We begin with a helical minibinder of 93 residues, modelled against a DUF6597 domain-containing transcriptional factor from Spirosomataceae, or possibly one domain of that protein.

The target sequence: MVFEHILPSPYLKPFVKRYLLLHFKVGQSEASFMKPYPPCPEQCLTFNPRTTLTSVNQHTDEIVNRTACYLSGQQVSRLNLHITNDYMMLKVVFHPGAMYRIFGVPLALITDQYVDAQSVIGNEIKTVNEQMANAVSYQQIINIAEAYL

The starting binder: SIKEIFKEMDKLIKEMGLKKGDLVLLAVFLFFEERPEEVVRFLKALLKALKRYKNDPKKAKEIFDEIFKVVKKAEKNGDDQEKVMKELLKIVN

Co-folded model of the target and the binder:
Amino acid sequence: MVFEHILPSPYLKPFVKRYLLLHFKVGQSEASFMKPYPPCPEQCLTFNPRTTLTSVNQHTDEIVNRTACYLSGQQVSRLNLHITNDYMMLKVVFHPGAMYRIFGVPLALITDQYVDAQSVIGNEIKTVNEQMANAVSYQQIINIAEAYL
Amino acid sequence: SIKEIFKEMDKLIKEMGLKKGDLVLLAVFLFFEERPEEVVRFLKALLKALKRYKNDPKKAKEIFDEIFKVVKKAEKNGDDQEKVMKELLKIVN
Repeated sequence: MVFEHILPSPYLKPFVKRYLLLHFKVGQSEASFMKPYPPCPEQCLTFNPRTTLTSVNQHTDEIVNRTACYLSGQQVSRLNLHITNDYMMLKVVFHPGAMYRIFGVPLALITDQYVDAQSVIGNEIKTVNEQMANAVSYQQIINIAEAYL
Repeated sequence: SIKEIFKEMDKLIKEMGLKKGDLVLLAVFLFFEERPEEVVRFLKALLKALKRYKNDPKKAKEIFDEIFKVVKKAEKNGDDQEKVMKELLKIVN
């Protein structure tokens, strides 16, 4: 299992606060988790190279969204996550305003929602996620992310 | 080192027969993903508790079951993460 906060390279330090790398293998095929809703102001780009994130309506159990890469900001709602037995995540935590400067994404778009990154930024994000899925080391995953940013 | 903590944790979970130990840890990591220093503090305290109860796997299972119950209740209620971390530390200290 891996749970690490990693500092960005110097050239990205003005934009990226940190990376969060999580890699976890569970003994069962699927698990369900509910994201907390703290008043968290941090703006993030999240990659799931080996796991498709499925969001489920809490009341109906219907699948609402299925995404591998998403944008997020301030969270005030809860999301049920369905995770497979090989959960790999890279989260890019931005300084305030950096997501707008890099991608043109306004804060209002990502307040209280998980937004499919491919739909907002473009199809290149899918290619980046596939490159991470094929990476042979955790350092290569970071390098792929930094080359994209 | 954080890697050594994880390696020791995995070893003890397997040795003590804690079948859902990895699931409980994942629930903690996902709940506290924005608070890495607090998660490391908790993992160190949990590792000490497991070593203390190395010959009492029933107590170790009770500790893990209680951690999971607290985290799942906090997920459902949307409880304050700082308050929940204090509660988790009481379980393992």

The structures and binding outcomes here are all computed, with no affinity measurements behind them.

The binder's second helix lays L23, L25, L26, A27, F29 and L30 over a hydrophobic surface formed by the target's M1, F3, F24 and F33. Binder F6 and V39, from the first and third helices, also meet target F3. In the loop after the second helix, binder E33 forms salt bridges with target K35 and K91. From the fourth helix, binder K72 and E75 hydrogen-bond to the target backbone at S32 and M34.

Each candidate is built on the current lead and compared with it. For now, that lead is the starting design.

## Candidate 1: V39A

As far as binding the target goes, V39A is predicted to be detrimental. The valine, in the binder's third helix, rests against target F3. With alanine, the complex no longer has a convincing modelled arrangement. Removing two methyl groups may leave this spot underfilled.

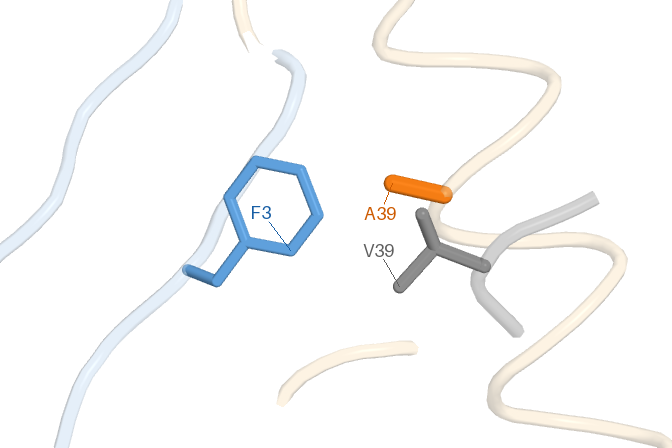
V39A beside target F3, with the old side chain in gray, the new one in orange and target residues in blue. Throughout, dashed lines are the polar contacts of just the one model drawn; the text counts only contacts that most of the models share.

## Candidate 2: E33P

The predicted grip of the E33P variant on the target loosens. Besides pairing with the two lysines, this loop glutamate touches target L20 and makes a backbone hydrogen bond to target H5. Proline has no charge and no backbone NH, and it restricts the loop's shape. Any of these could explain why no reliable binding position emerges.

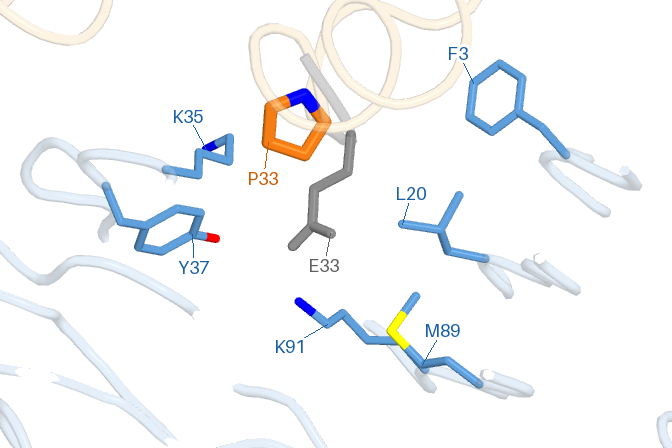
E33P near target L20, K35 and K91.

## Candidate 3: E33Q

The E33Q variant's grip on the target is expected to be looser than before. Glutamine keeps roughly the shape of glutamate and has an ordinary backbone, yet the binder's placement is again uncertain. This gentler change points to the negative charge, which suits target K35 and K91, as the likely missing ingredient.

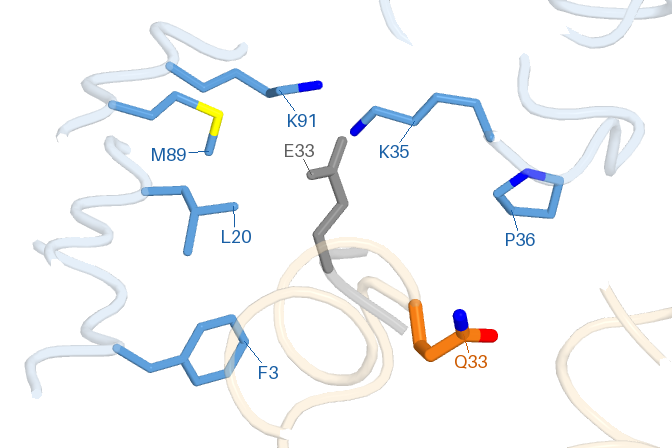
E33Q laid onto the earlier design's pose, near target L20, K35 and K91.

## Candidate 4: V39H

For the V39H variant, predicted binding is about on par with that of the current lead. Histidine gives up the valine's contact with target F3 and only grazes target H5, while other contacts shuffle. Set beside the alanine result, this suggests that some bulk matters here more than the F3 contact itself. We keep valine.

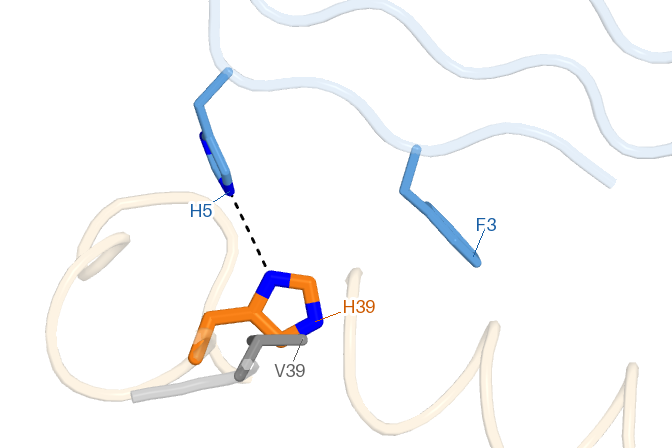
V39H with target F3 and H5.

## Candidate 5: L25M, L26P, E34G and E75I

Together, L25M, L26P, E34G and E75I are a predicted loss for binding. In the lead, binder L25 covers target M1, L26 covers target F24 and F33, E34 is barely engaged, and E75 bonds to target M34. The variant has no dependable docked structure. A proline within the second helix is a natural suspect, since it interrupts helical hydrogen bonding, but we cannot separate the four changes.

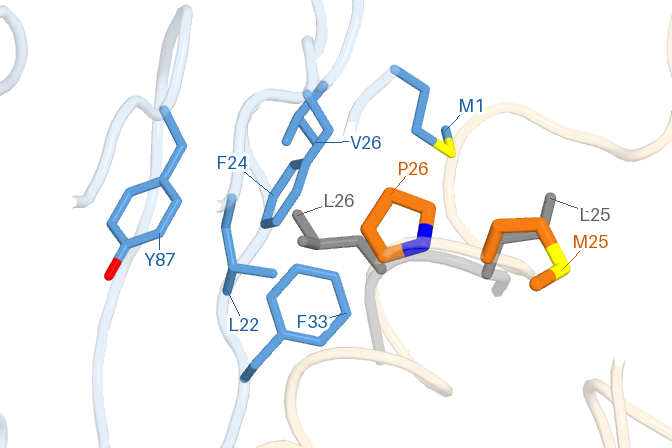
L26P and L25M near target M1, F24 and F33.

## Candidate 6: D22E

For binding to the target, D22E is computed to be beneficial. The aspartate, in the second helix, only brushes target F24 and K25. Glutamate lies against target M1 and K25 and hydrogen-bonds to the K25 backbone, and binder L23 picks up target V26. The charge is unchanged, so the extra methylene's reach is the likely advantage. This becomes the current lead.

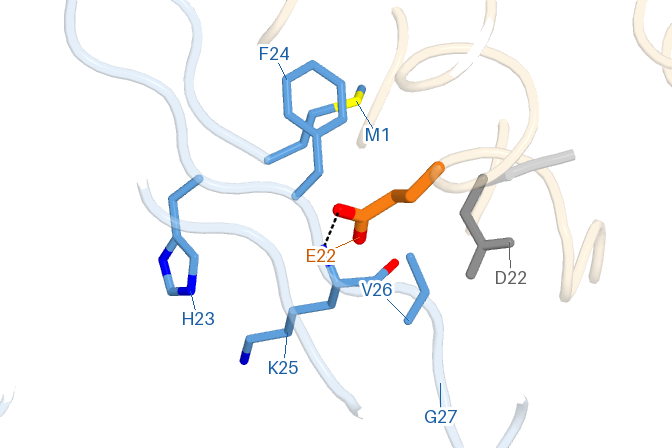
D22E with target M1, F24 and K25.

## Candidate 7: L30R

With L30R, the modelled grip on the target loosens. The leucine, also in the second helix, sits against target F33 and Y87. Arginine keeps the F33 contact and hydrogen-bonds to Y87. That bond probably does not repay the cost of putting a charge among aromatic rings.

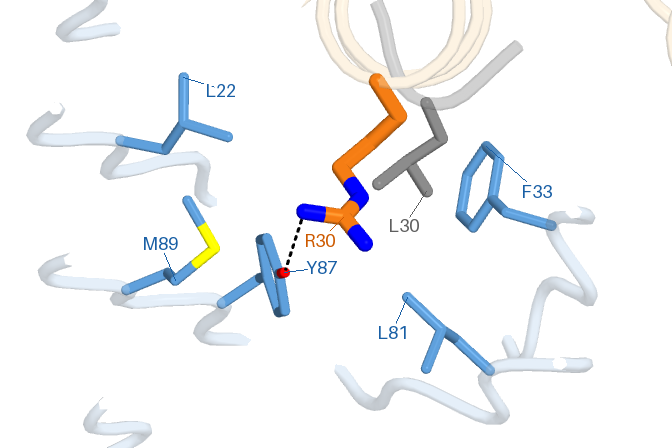
L30R among target F33, L81 and Y87.

## Candidate 8: E22R, E33D and E34R

With E22R, E33D and E34R combined, the predicted grip is looser than before. Arginine at binder position 22 loses the hydrogen bond to target K25 and scarcely meets the surface. D33 preserves both lysine salt bridges, and R34 adds a hydrogen bond to the backbone of target C40. Two charge reversals near target lysines may outweigh that gain, though no change is tested alone.

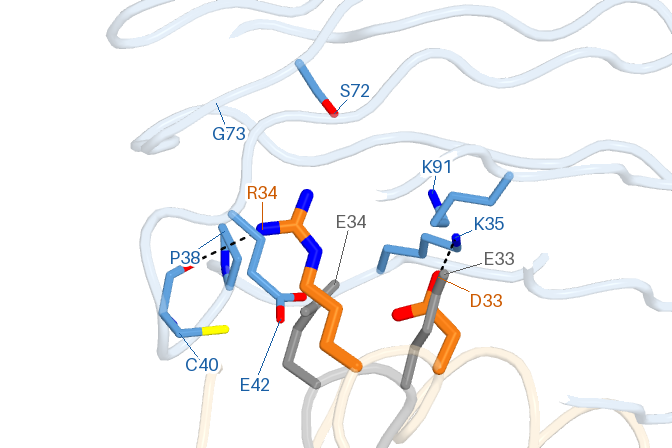
E34R and E33D near target K35, C40 and K91.

## Candidate 9: K72E

The K72E variant is predicted to bind more weakly than the current lead. The fourth-helix lysine hydrogen-bonds to the backbone of target S32, whereas glutamate finds no lasting partner. Lysine can donate a hydrogen bond to a backbone carbonyl and a charged glutamate cannot, which plausibly accounts for the loss.

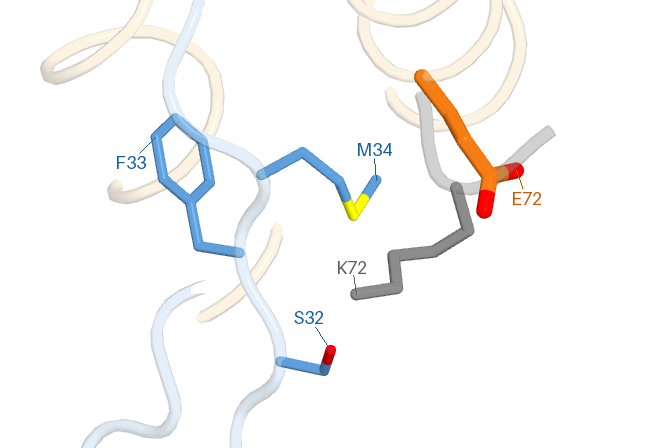
K72E beside target S32, F33 and M34.

## Candidate 10: L23F

L23F is a computed loss for binding. In the second helix, the leucine spans target V26 and F33. Phenylalanine keeps F33 but trades V26 for A31. Both side chains are hydrophobic, so shape may be the issue, with the flat ring fitting less well than the branched leucine.

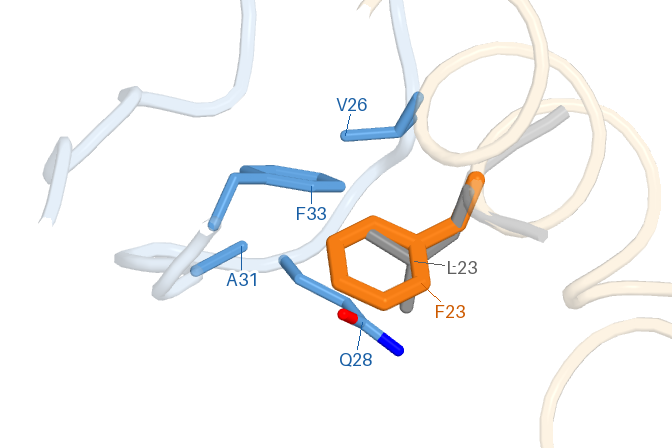
L23F with target V26, A31 and F33.

## Candidate 11: F29I

As far as predicted binding goes, F29I is beneficial. In the current lead, this second-helix phenylalanine contacts target F3, L20 and L22. Isoleucine keeps F3 and meets F24 in place of the two leucines. A smaller side chain may let the helix settle more comfortably against the target's rings. I29 is carried forward.

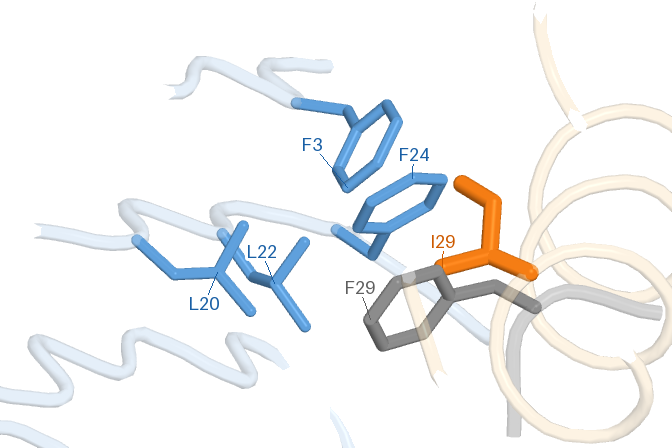
F29I among target F3, L20, L22 and F24.

## Candidate 12: L25A, L26I and E33V

The expected grip of the variant carrying L25A, L26I and E33V loosens. Binder A25 still touches target M1, while I26 gains target M1 and V26 but loses I83. In this lead, binder E33 is modelled against target P36 and C40, so its lysine pairings are not constant. Valine drops its hydrogen bond to C40 and turns to target F3, L20 and H5. The binder's first helix also loses contacts with target M1 and F24, and the cause could lie with any of the changes.

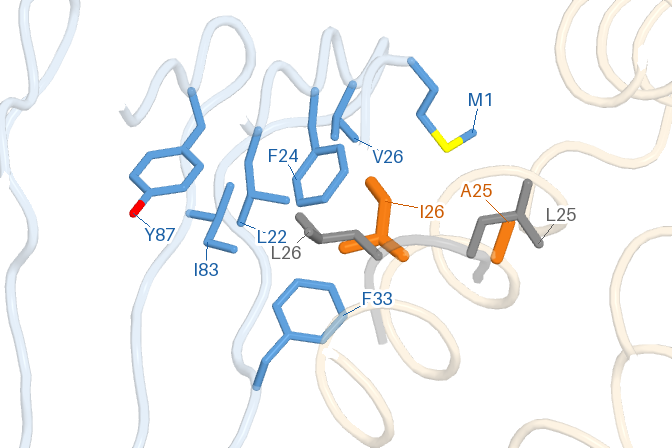
L26I and L25A near target M1, F24, V26 and I83.

## Candidate 13: K76E

The K76E variant's modelled grip on the target is looser than before. This fourth-helix lysine only skims target M34 and R78, and glutamate makes no persistent contact. One might expect an acid to be welcome near an arginine, but no salt bridge appears. The contacts do not explain this result.

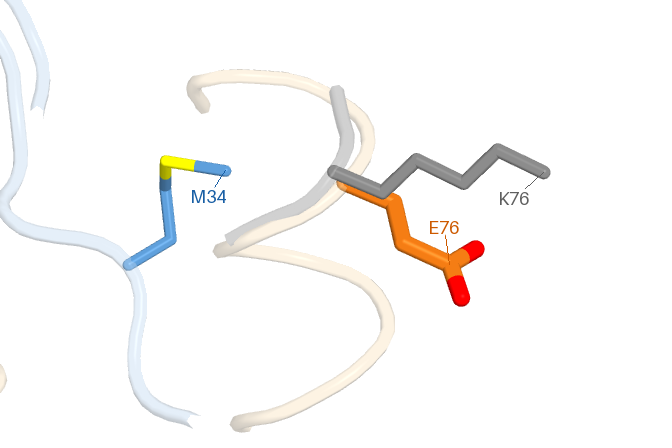
K76E near target M34.

## Candidate 14: L26I, A27L and Q81I

For the variant with L26I, A27L and Q81I, computed binding is weaker than that of the current lead. Binder I26 moves off target F33 and I83 toward M1 and V26, and L27 loses the alanine's contact with target F33. In the fifth helix, I81 gains contacts with target P36 and Y37. Both candidates containing L26I shed the same first-helix contacts, hinting that isoleucine shifts the fit, although it is never isolated.

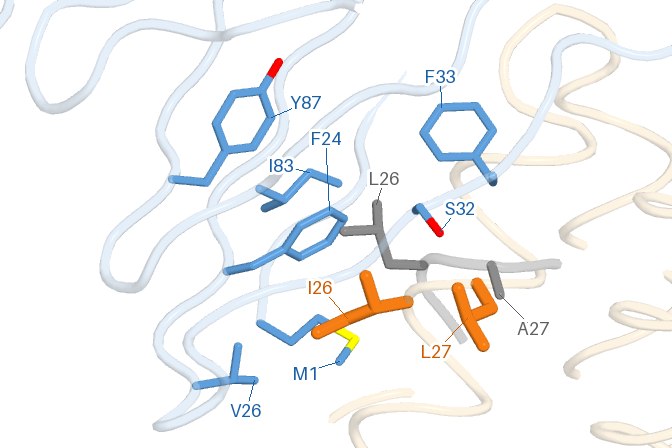
L26I and A27L near target F24, S32 and F33.

## Candidate 15: L23S

L23S is expected to be a loss for binding. Serine leaves target V26 and F33 and touches E30 instead. Binder K20 gains a salt bridge with that same glutamate, evidently without making up the difference. Both replacements for L23 lose target V26, suggesting that a medium-sized aliphatic side chain suits this spot.

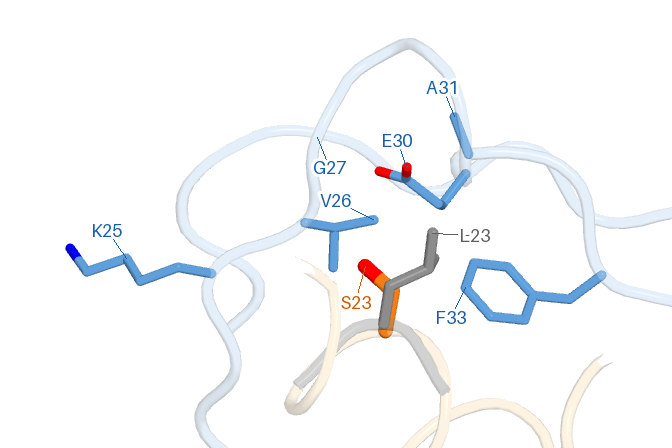
L23S with target V26, E30 and F33.

## Candidate 16: F6L, I29A and K86E

Where binding is concerned, the combination of F6L, I29A and K86E is predicted to be beneficial. Binder L6 keeps target M1 and F3 and exchanges F24 for V2. A29 still reaches target F3 and F24, while position 86 has no stable target contact before or after. Binder Q81 gains a hydrogen bond to the backbone of target Y37. Less bulk around target F3 would fit the earlier F29I result, but the credit belongs to the set, and all three changes enter the lead.

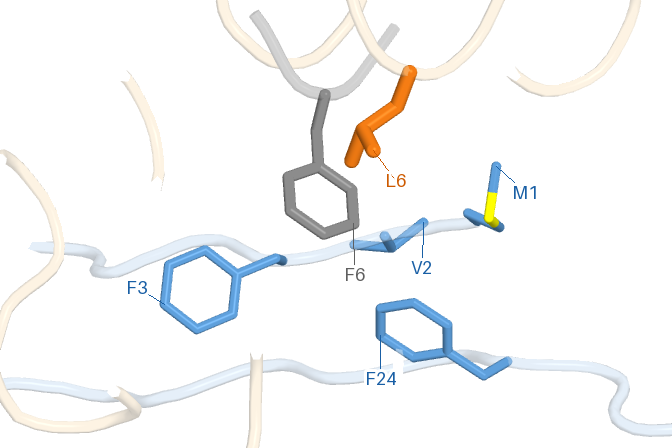
F6L against target M1, V2, F3 and F24.

## Candidate 17: F31M, E34D, V40A and Q81P

With F31M, E34D, V40A and Q81P, the predicted grip on the target tightens. Binder E34 sits near the like charge of target E42. The shorter aspartate remains near it but forms salt bridges with target R18 and K91. Binder M31 gives up target Y37, P81 swaps its Y37 hydrogen bond for contact with target P36, and position 40 stays out of the interface. The new salt bridges are an attractive explanation, though unproven within this group. All four changes are kept.

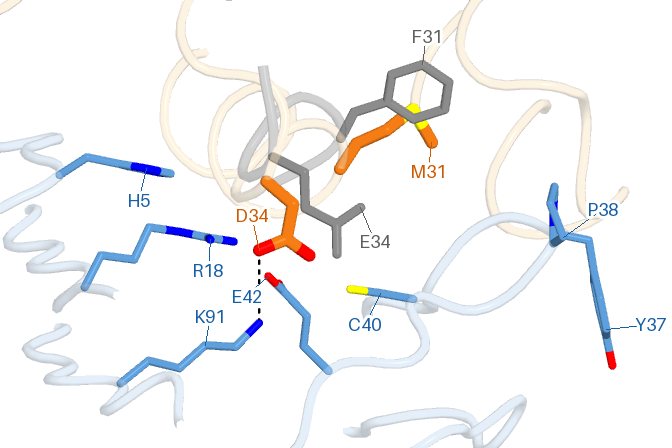
E34D and F31M near target R18, Y37, E42 and K91.

## Candidate 18: L25R

The L25R variant's computed grip on the target is far looser than before. Like leucine, arginine lies against target M1, but binder E22 loses its packing with target K25, and binder L26 loses target Y87. A long, charged side chain in this hydrophobic patch probably disturbs the seating of the second helix. Leucine stays.

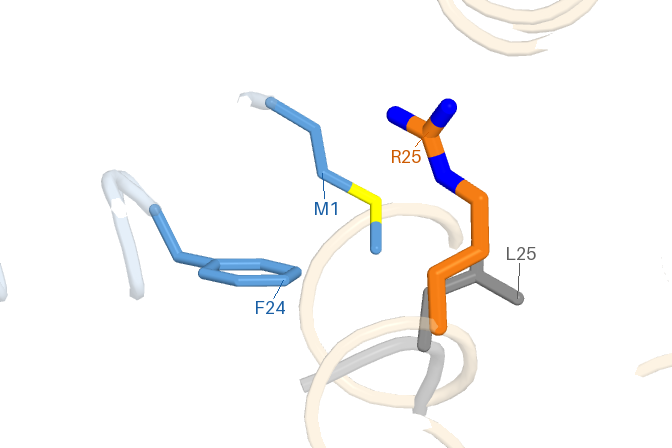
L25R beside target M1 and F24.

## What this target asks of a binder

The best design is candidate 17, carrying F6L, D22E, F29A, F31M, E34D, V40A, Q81P and K86E. Its predicted binding is far better than the starting design's, and its interface is modelled with confidence.

The final binder: SIKEILKEMDKLIKEMGLKKGELVLLAVALMFEDRPEEVARFLKALLKALKRYKNDPKKAKEIFDEIFKVVKKAEKNGDDPEKVMEELLKIVN

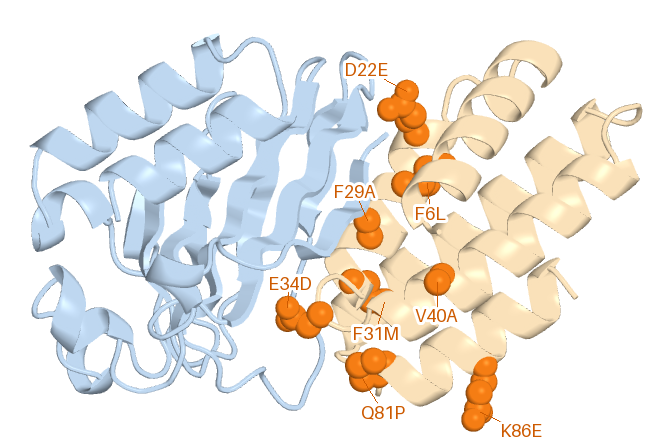
The final complex, with the target in pale blue, the binder in pale orange and side chains that differ from the start as orange spheres.

The predictions favor a hydrophobic second helix covering target M1, F3, F24, V26, F33 and Y87. That means leucines at binder positions 23, 25, 26 and 30, with something smaller than phenylalanine at 29. Around target F3, the best design also has leucine at 6 and valine at 39, where histidine is tolerated and alanine is not.

Around this core, the predictions favor well-placed polar groups. Binder E22 reaches the backbone of target K25, and binder K72 that of target S32. An acidic loop, E33 with D34, faces target R18, K35 and K91, although the support for D34 comes from a group of changes.

The predictions argue against arginine at binder positions 25 and 30, a ring or a small polar residue at 23, removing the charge at 33, and reversing it at 72 or 76. Several candidates gain a hydrogen bond or salt bridge and still fare worse, so a new contact has to be weighed against the packing it displaces.